A leucine set among acidic side chains marks this site on a carrier domain-containing protein from an unclassified Mesorhizobium. The binder is a helical minibinder of 66 residues. Every structure and outcome here is computed, and none is measured.

Target sequence: MTLLEIEQLVLKTLNALVAEKVEVSMTTRMRDLGLDSLDYNELATAIESRLGWFVDDYKLWQYESVRHVADAVASQELRTAEPPAVRQVLE

Starting binder: SVTKESVFQALLYIIRKEIPEEQEEIAAELRRIIRDELRRSSDSEEDLISIFEKYKAIIMLIAAAN

Modelled complex:
């Protein structure tokens, strides 16, 4: 995916999670979105679905702005070889 | 340990695996419903496993209907 397509994926996902309560732009701070742990799980899953690799949820929490998240996706900084503890429940 | 986060991650994984891309509207509604139920649930393992088993079954039924 191109950087622009990644930006659009991240923005589309975040707008859906906040249910249009706030305007989300690339300069928006993640902490201003009112997201909880379940929202971050859903964001990570949306990224995984489009890119075909696993996202490190702990790193995702650490980025301060929407721009930082999009850049981390584009650079694959968020990529991990194994999903977080998902398999404990599936088994 | 069983947490709201691990249950949601597991169910999101099952949705991704079993619900085809063509049915994204259904997948989105399932994710919303599950998220809301987990938010109002207690953190007890019994309640969380009950939620997991319920929605795993629902997802598999939807997948089988297609």
């Amino acid at each position: 995916m191109t950087l622009l397509e990644i930006e659009q994926l991240v923005l589309k996902t975040l707008n859906a999670l906040v249910a249009e309560k706030v305007e989300v732009s690339m300069t928006t701070r993640m902490r201003d979105l009112g997201l909880d742990s379940l929202d971050y799980n859903e964001l990570a899953t949306a990224i995984e679905s489009r890119l075909g690799w696993f996202v490190d949820d702990y790193k995702l929490w650490q980025y301060e702005s929407v721009r930082h998240v999009a850049d981390a996706v584009a650079s694959q900084e968020l990529r991990t070889a194994e999903p977080p503890a998902v398999r404990q429940v599936l088994e | 340990s069983v947490t709201k986060e691990s249950v949601f991650q597991a169910l999101l994984y099952i949705i991704r695996k079993e619900i085809p891309e063509e049915q994204e509207e259904i997948a989105a509604e399932l994710r919303r419903i599950i998220r809301d139920e987990l938010r109002r649930s207690s953190d007890s393992e019994e309640d969380l496993i009950s939620i997991f088993e319920k929605y795993k079954a629902i997802i598999m039924l939807i997948a089988a209907a297609n």

At the start, that leucine, target L38, lies against binder F8 in helix 1 and binder R35 in helix 2. Each trial makes one or more replacements in the best binder so far, called the reference, and is compared with it.

Do Y13M and R35L together disrupt the binder's association with the target? Yes, predicted association is disrupted. In the reference, binder Y13 rests on target V86, while binder R35 lies against target L38 and forms a salt bridge with E42. The variant has no reliable pose. Losing the salt bridge may contribute, but the two replacements cannot be separated. The starting design remains the reference.

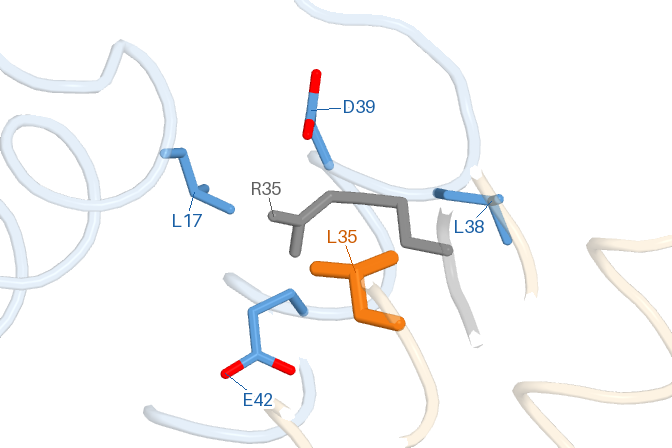
R35L near target L38, D39 and E42, with the old side chain gray, the new one orange and target residues blue. The close-ups each come from a single predicted structure, whose polar contacts are dashed; some don't hold up in repeat predictions, and the text doesn't count them.

Is this binder improved by L38I? It appears not; predicted binding hardly changes. The binder's own L38, in helix 2, only grazes target L38. Isoleucine makes fuller contact with it, but this reshaping of a hydrophobic side chain brings no clear benefit and is not kept.

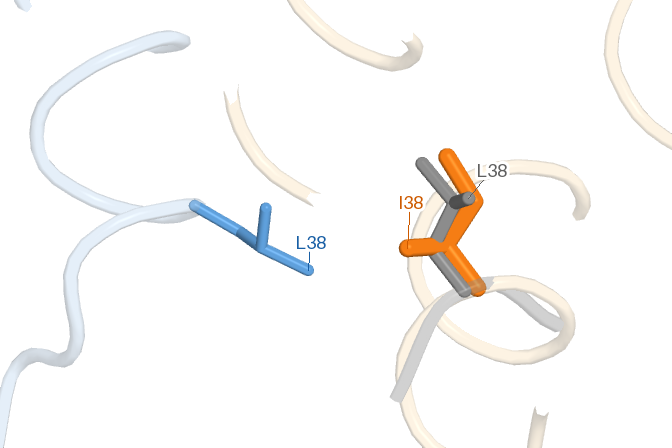
Binder L38I beside target L38.

Quick sanity check on Q9R with Y13R: gain, loss, or wash? A large predicted gain. In helix 1, binder Q9 hydrogen-bonds to target D57 and touches P84 and V86. R9 instead forms salt bridges with target E48 and D57, hydrogen-bonds to T45 and the V55 backbone, and packs against N41 and A44. Binder position 13 trades target V86 for a salt bridge with E48 and contact with P83. Long, positive side chains probably suit this acidic patch, though the credit belongs to the pair. Both enter the reference.

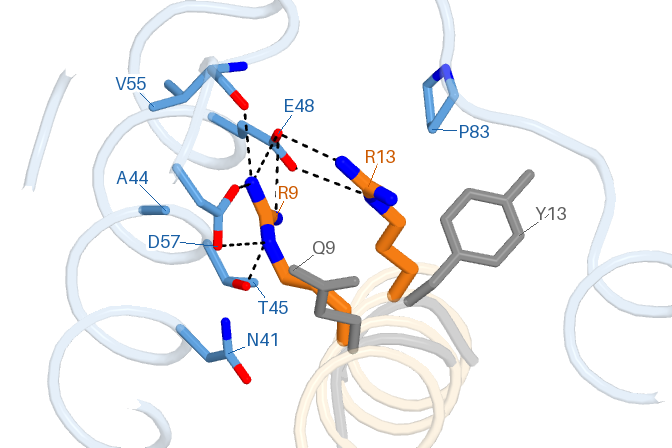
Q9R and Y13R among target N41, T45, E48, V55, D57 and P83.

Is the effect of F8I on affinity positive, negative, or null? Strongly negative, as predicted here. Binder F8 sits against target L38, N41 and E42, and with isoleucine the binder cannot be placed with confidence. Isoleucine branches next to the backbone, which may suit both this surface and the helix poorly. F8 stays.

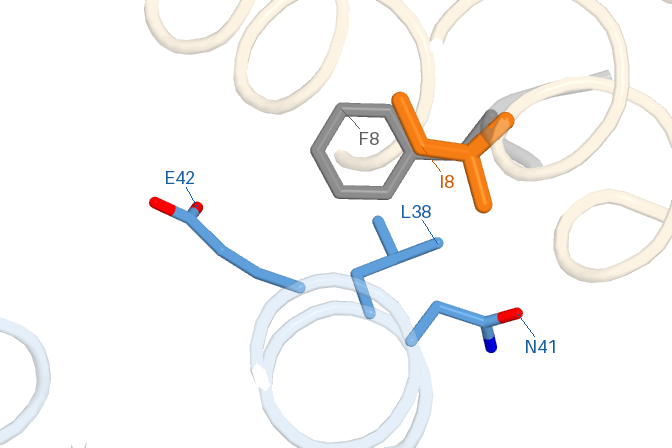
F8I beside target L38, N41 and E42.

Does V2Y improve binding to the target? No, it is roughly neutral in the prediction. Binder V2, in the opening loop, touches target L90. Tyrosine keeps that contact and adds a hydrogen bond to the L90 backbone, but the added bond yields no evident advantage. The reference keeps valine.

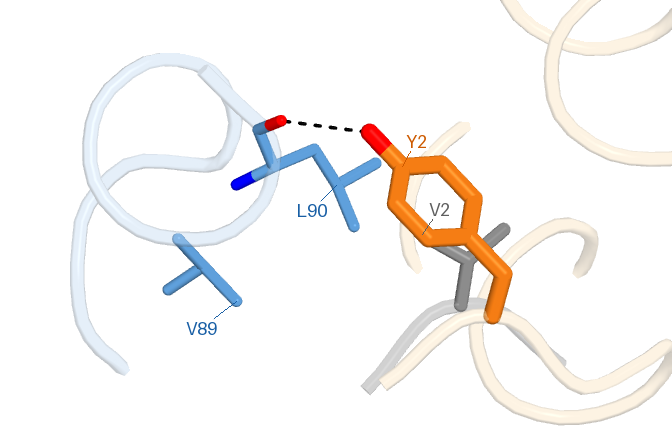
V2Y near target V89 and L90.

Do E5L and R9L disrupt association with the target? Yes, modelled association is severely disrupted. Binder E5 hydrogen-bonds to target S37, and binder R9 makes its polar network with target T45, E48, V55 and D57. Leucine side chains can make none of those bonds, which may explain why no dependable pose emerges. Both replacements are dropped.

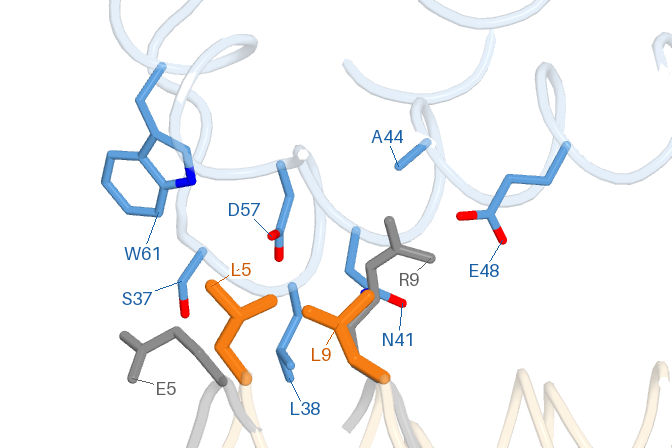
R9L and E5L near target S37, N41, E48 and D57.

Is the binder improved by F8I combined with A10W? It appears not; predicted binding worsens sharply. Binder I8 touches target L38 and N41 but loses E42. Binder A10 only brushes target V89, whereas W10 packs against target V86. Since F8I does great harm alone, it could account for this result, and the tryptophan does not rescue it. Neither is kept.

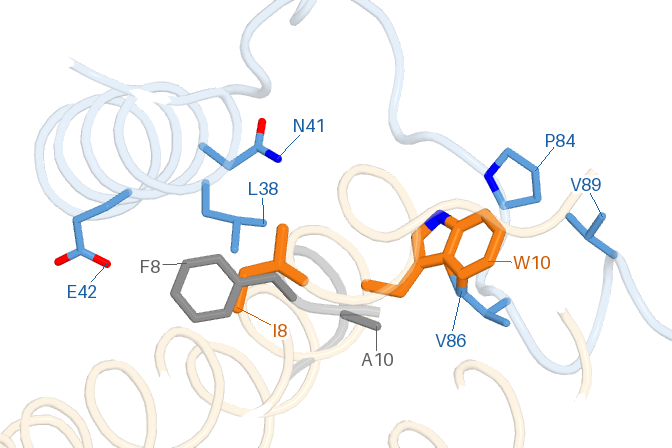
F8I and A10W with target L38, N41, E42, V86 and V89.

A quick check on R9E with A10T: gain, loss, or wash? A large computed loss. Binder E9 puts a negative charge near target E48 and D57, where arginine forms salt bridges. Binder position 10 merely shifts its faint contact from target V89 to V86. Repulsion is the likely cause, although it is not isolated. The reference stands.

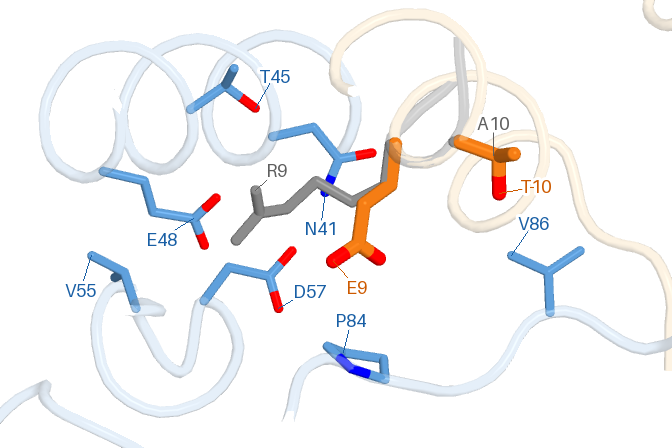
R9E and A10T near target E48, D57, P84 and V86.

Is the effect of F8L with E45D on affinity positive, negative, or null? Essentially null in the prediction. Binder position 45, in helix 3, has no lasting target contact with either residue. Binder L8 keeps target L38 and N41 and loses E42, much as isoleucine does, so contacts alone do not explain why leucine fares better. The ring seems dispensable, and leucine's more distant branch point may fit the helix more easily. Neither replacement is adopted.

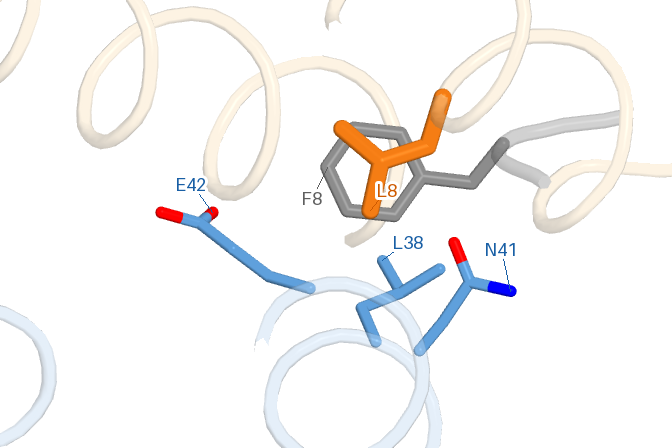
F8L beside target L38, N41 and E42.

Do R13L and F52L improve binding to the target? No, they are predicted to be roughly neutral. Binder L13 gives up the salt bridge to target E48 and only skims that region. In helix 3, binder position 52 moves from target V86 and L90 to V89. The salt bridge from position 13 therefore seems not to be essential, at least in this pairing. The reference is unchanged.

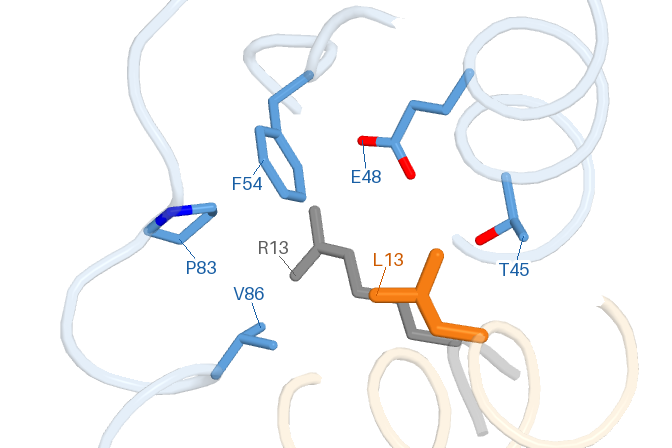
R13L near target T45, E48, F54, P83 and V86.

Do V7A and R9E disrupt the binder's association? Yes, predicted association is badly disrupted. Binder V7 scarcely reaches target V89, and alanine makes no steady contact. Binder E9 hydrogen-bonds through its backbone to target N41, but loses arginine's salt bridges and sits near the like charge of target D57. A similar loss with a different partner points further toward R9E as the cause. Both are discarded.

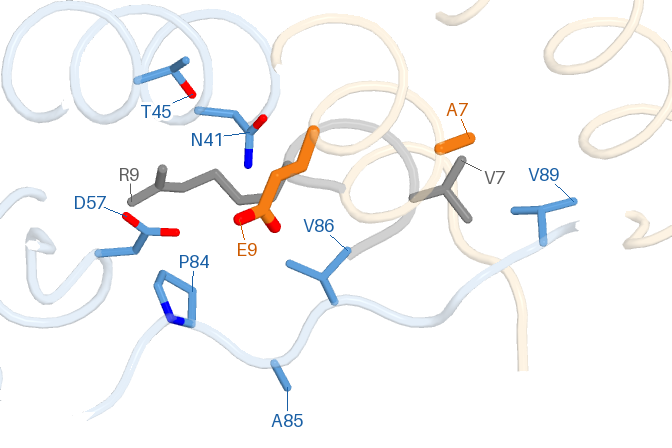
R9E and V7A near target N41, D57, P84, V86 and V89.

Is this binder improved by V2I with E5R? It appears so; predicted binding is stronger. Binder position 2 shifts from target L90 to V89. Binder position 5 leaves target S37 and, as arginine, forms salt bridges with target D56 and D57, lies against Y58 and hydrogen-bonds through its backbone to N41. Matching those aspartates with a positive charge is a plausible reason, though I2 may contribute. Both replacements join the reference.

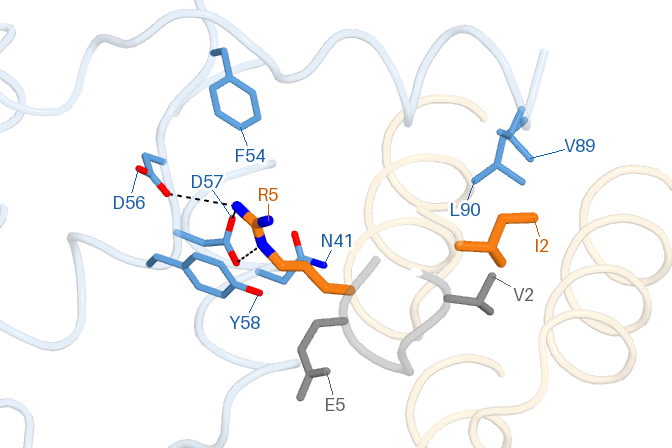
E5R and V2I with target N41, D56, D57, Y58, V89 and L90.

Quick sanity check on R9L with F52Y: gain, loss, or wash? A heavy predicted loss. Binder L9 touches target N41 and D57 but lacks arginine's salt bridges and hydrogen bonds. Binder Y52 loses the contact that phenylalanine makes with target L90, and binder R5 loses its bridge to target D56. Packing alone seems insufficient at position 9, although F52Y may share the blame. Neither is carried forward.

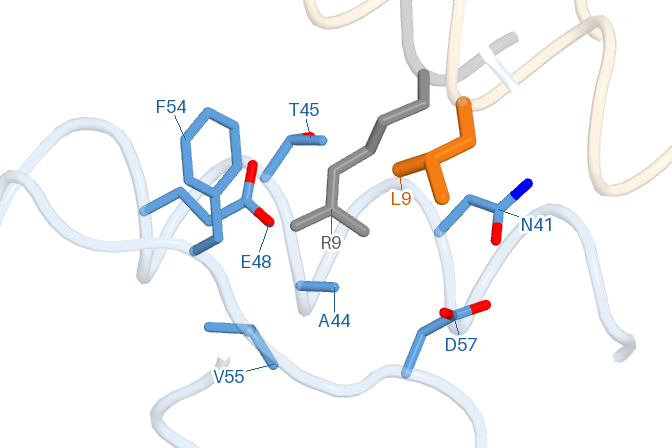
R9L among target N41, T45, E48, V55 and D57.

Is the effect of R16Y on affinity positive, negative, or null? Positive, in the computed comparison. In the reference, binder R16 in helix 1 touches only target S49 and forms no salt bridge. Tyrosine spreads across target T45, A46 and S49, and its broad ring probably covers these small helical side chains better. This replacement is made alone, so it earns the credit, and it enters the reference.

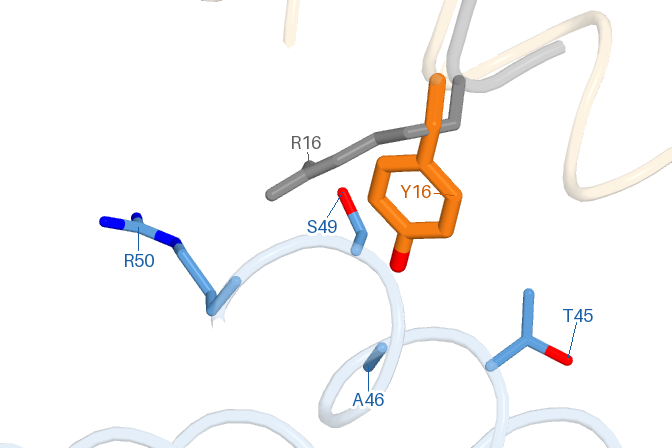
R16Y against target T45, A46 and S49.

Do R13D and E21N improve binding to the target? No, they make predicted binding much worse, leaving no trustworthy pose. Binder R13 now forms salt bridges with target E48 and E82, whereas binder E21, in a loop, has no steady contact. Given that leucine is tolerated at position 13 in an earlier pairing, repulsion of the aspartate may matter more than the lost bridges. The reference holds.

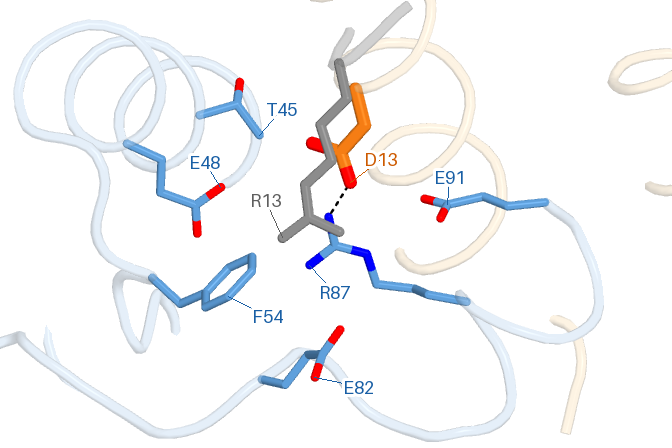
R13D near target E48, F54 and E82.

Do R31E and F52I disrupt association with the target? Yes, modelled association is greatly disrupted, and the binder's placement becomes uncertain. Binder R31, in helix 2, pairs with target E42, and binder F52 rests on target L90. Glutamate would be expected to repel E42, and isoleucine may alter the packing at L90, but their shares are unknown. Neither is kept.

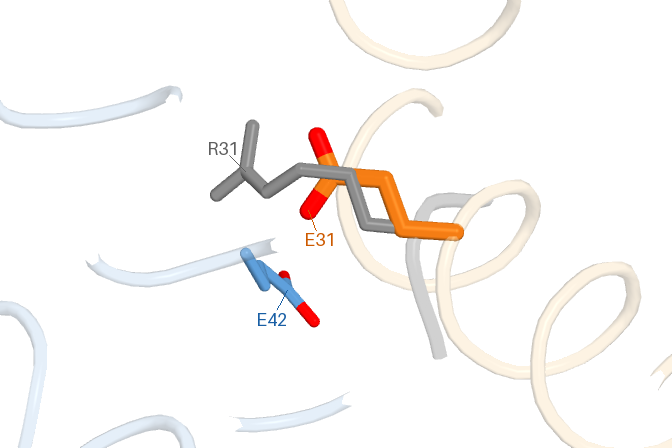
R31E beside target E42.

Is the binder improved by S1Q with A64L? It appears not; the prediction is about the same. Binder S1 has no steady contact in the reference, and glutamine only brushes target V86. Binder position 64, in helix 3, makes no lasting contact either way. Both seem peripheral, and the reference stays as it is.

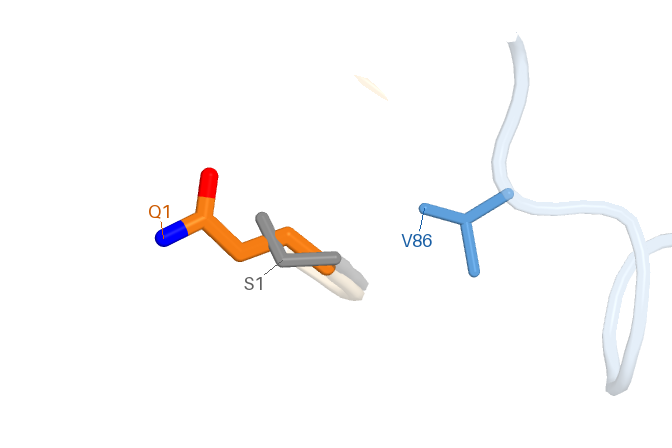
S1Q near target V86.

A quick check on E21W with R39I: gain, loss, or wash? A large predicted loss. Binder position 21 has no steady contact before or after. In helix 2, binder R39 bridges to target D36 and D39 and lies along target L38, whereas isoleucine barely reaches that leucine. Binder R5 also loses its bridge to target D56. The missing charge pairs are the likeliest explanation, and both replacements are dropped.

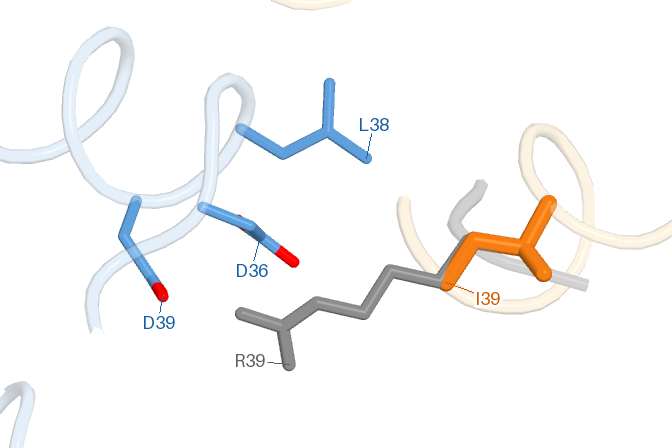
R39I beside target D36, L38 and D39.

Is the effect of R13Y with R31H on affinity positive, negative, or null? The predicted effect is strongly negative. Binder Y13 exchanges salt bridges with target E48 and E82 for packing against F54, V86 and L90. Binder H31 still touches target E42, but with a hydrogen bond in place of a salt bridge. The pose shifts, and binder R5 and R9 lose some polar contacts. The new packing apparently cannot offset these losses, and neither replacement is kept.

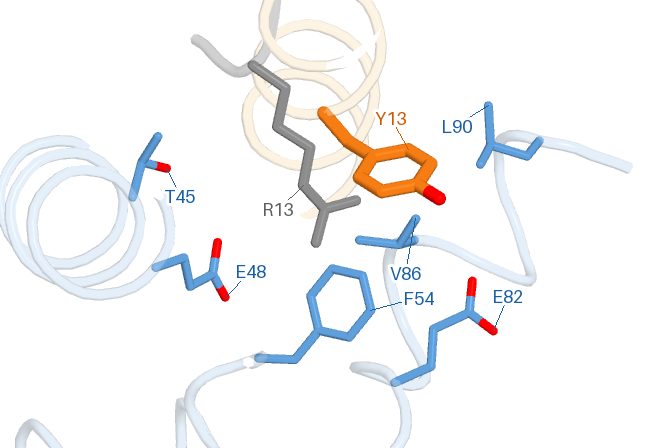
R13Y among target E48, F54, E82, V86 and L90.

The best design overall carries V2I, E5R, Q9R, Y13R and R16Y. It is predicted to bind far better than the starting binder, with a confidently modelled interface.

Final binder: SITKRSVFRALLRIIYKEIPEEQEEIAAELRRIIRDELRRSSDSEEDLISIFEKYKAIIMLIAAAN

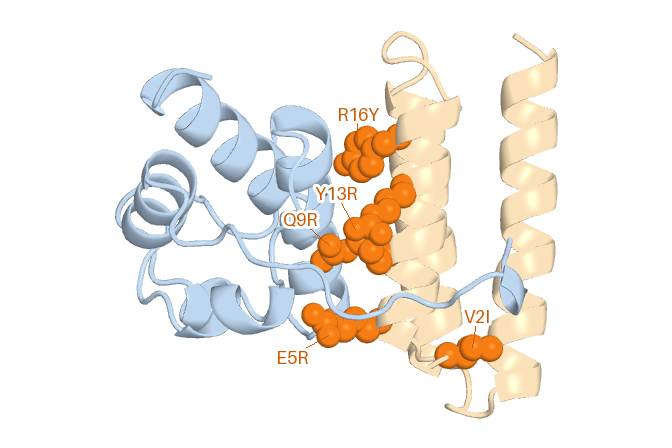
The whole final complex, with the target pale blue, the binder pale orange and side chains that differ from the start as orange spheres.

What does this target want from a binder? The predictions favor arginines facing its acidic residues, with hydrophobic packing between them. The best-supported position is binder R9, which links target E48 and D57 and hydrogen-bonds to N41, T45 and the V55 backbone. Beside it on helix 1, binder R5 meets target D56 and D57, and binder R13 meets target E48 and E82, although position 13 accepts leucine in one pairing. On helix 2, binder R31, R35 and R39 together engage target D36, D39 and E42. The evidence for each arginine comes from paired replacements, so its individual weight is inferred.

For packing, the predictions favor phenylalanine or leucine at binder position 8, against target L38 and N41, and tyrosine at binder position 16, over target T45, A46 and S49. Binder L12 rests on target E42 and T45, while binder I2, V7 and F52 cover the target's V89 and L90 region. The predictions argue against isoleucine at binder position 8, acidic side chains at 9, 13 or 31, and aliphatic substitutes for the arginines at 9, 35 or 39.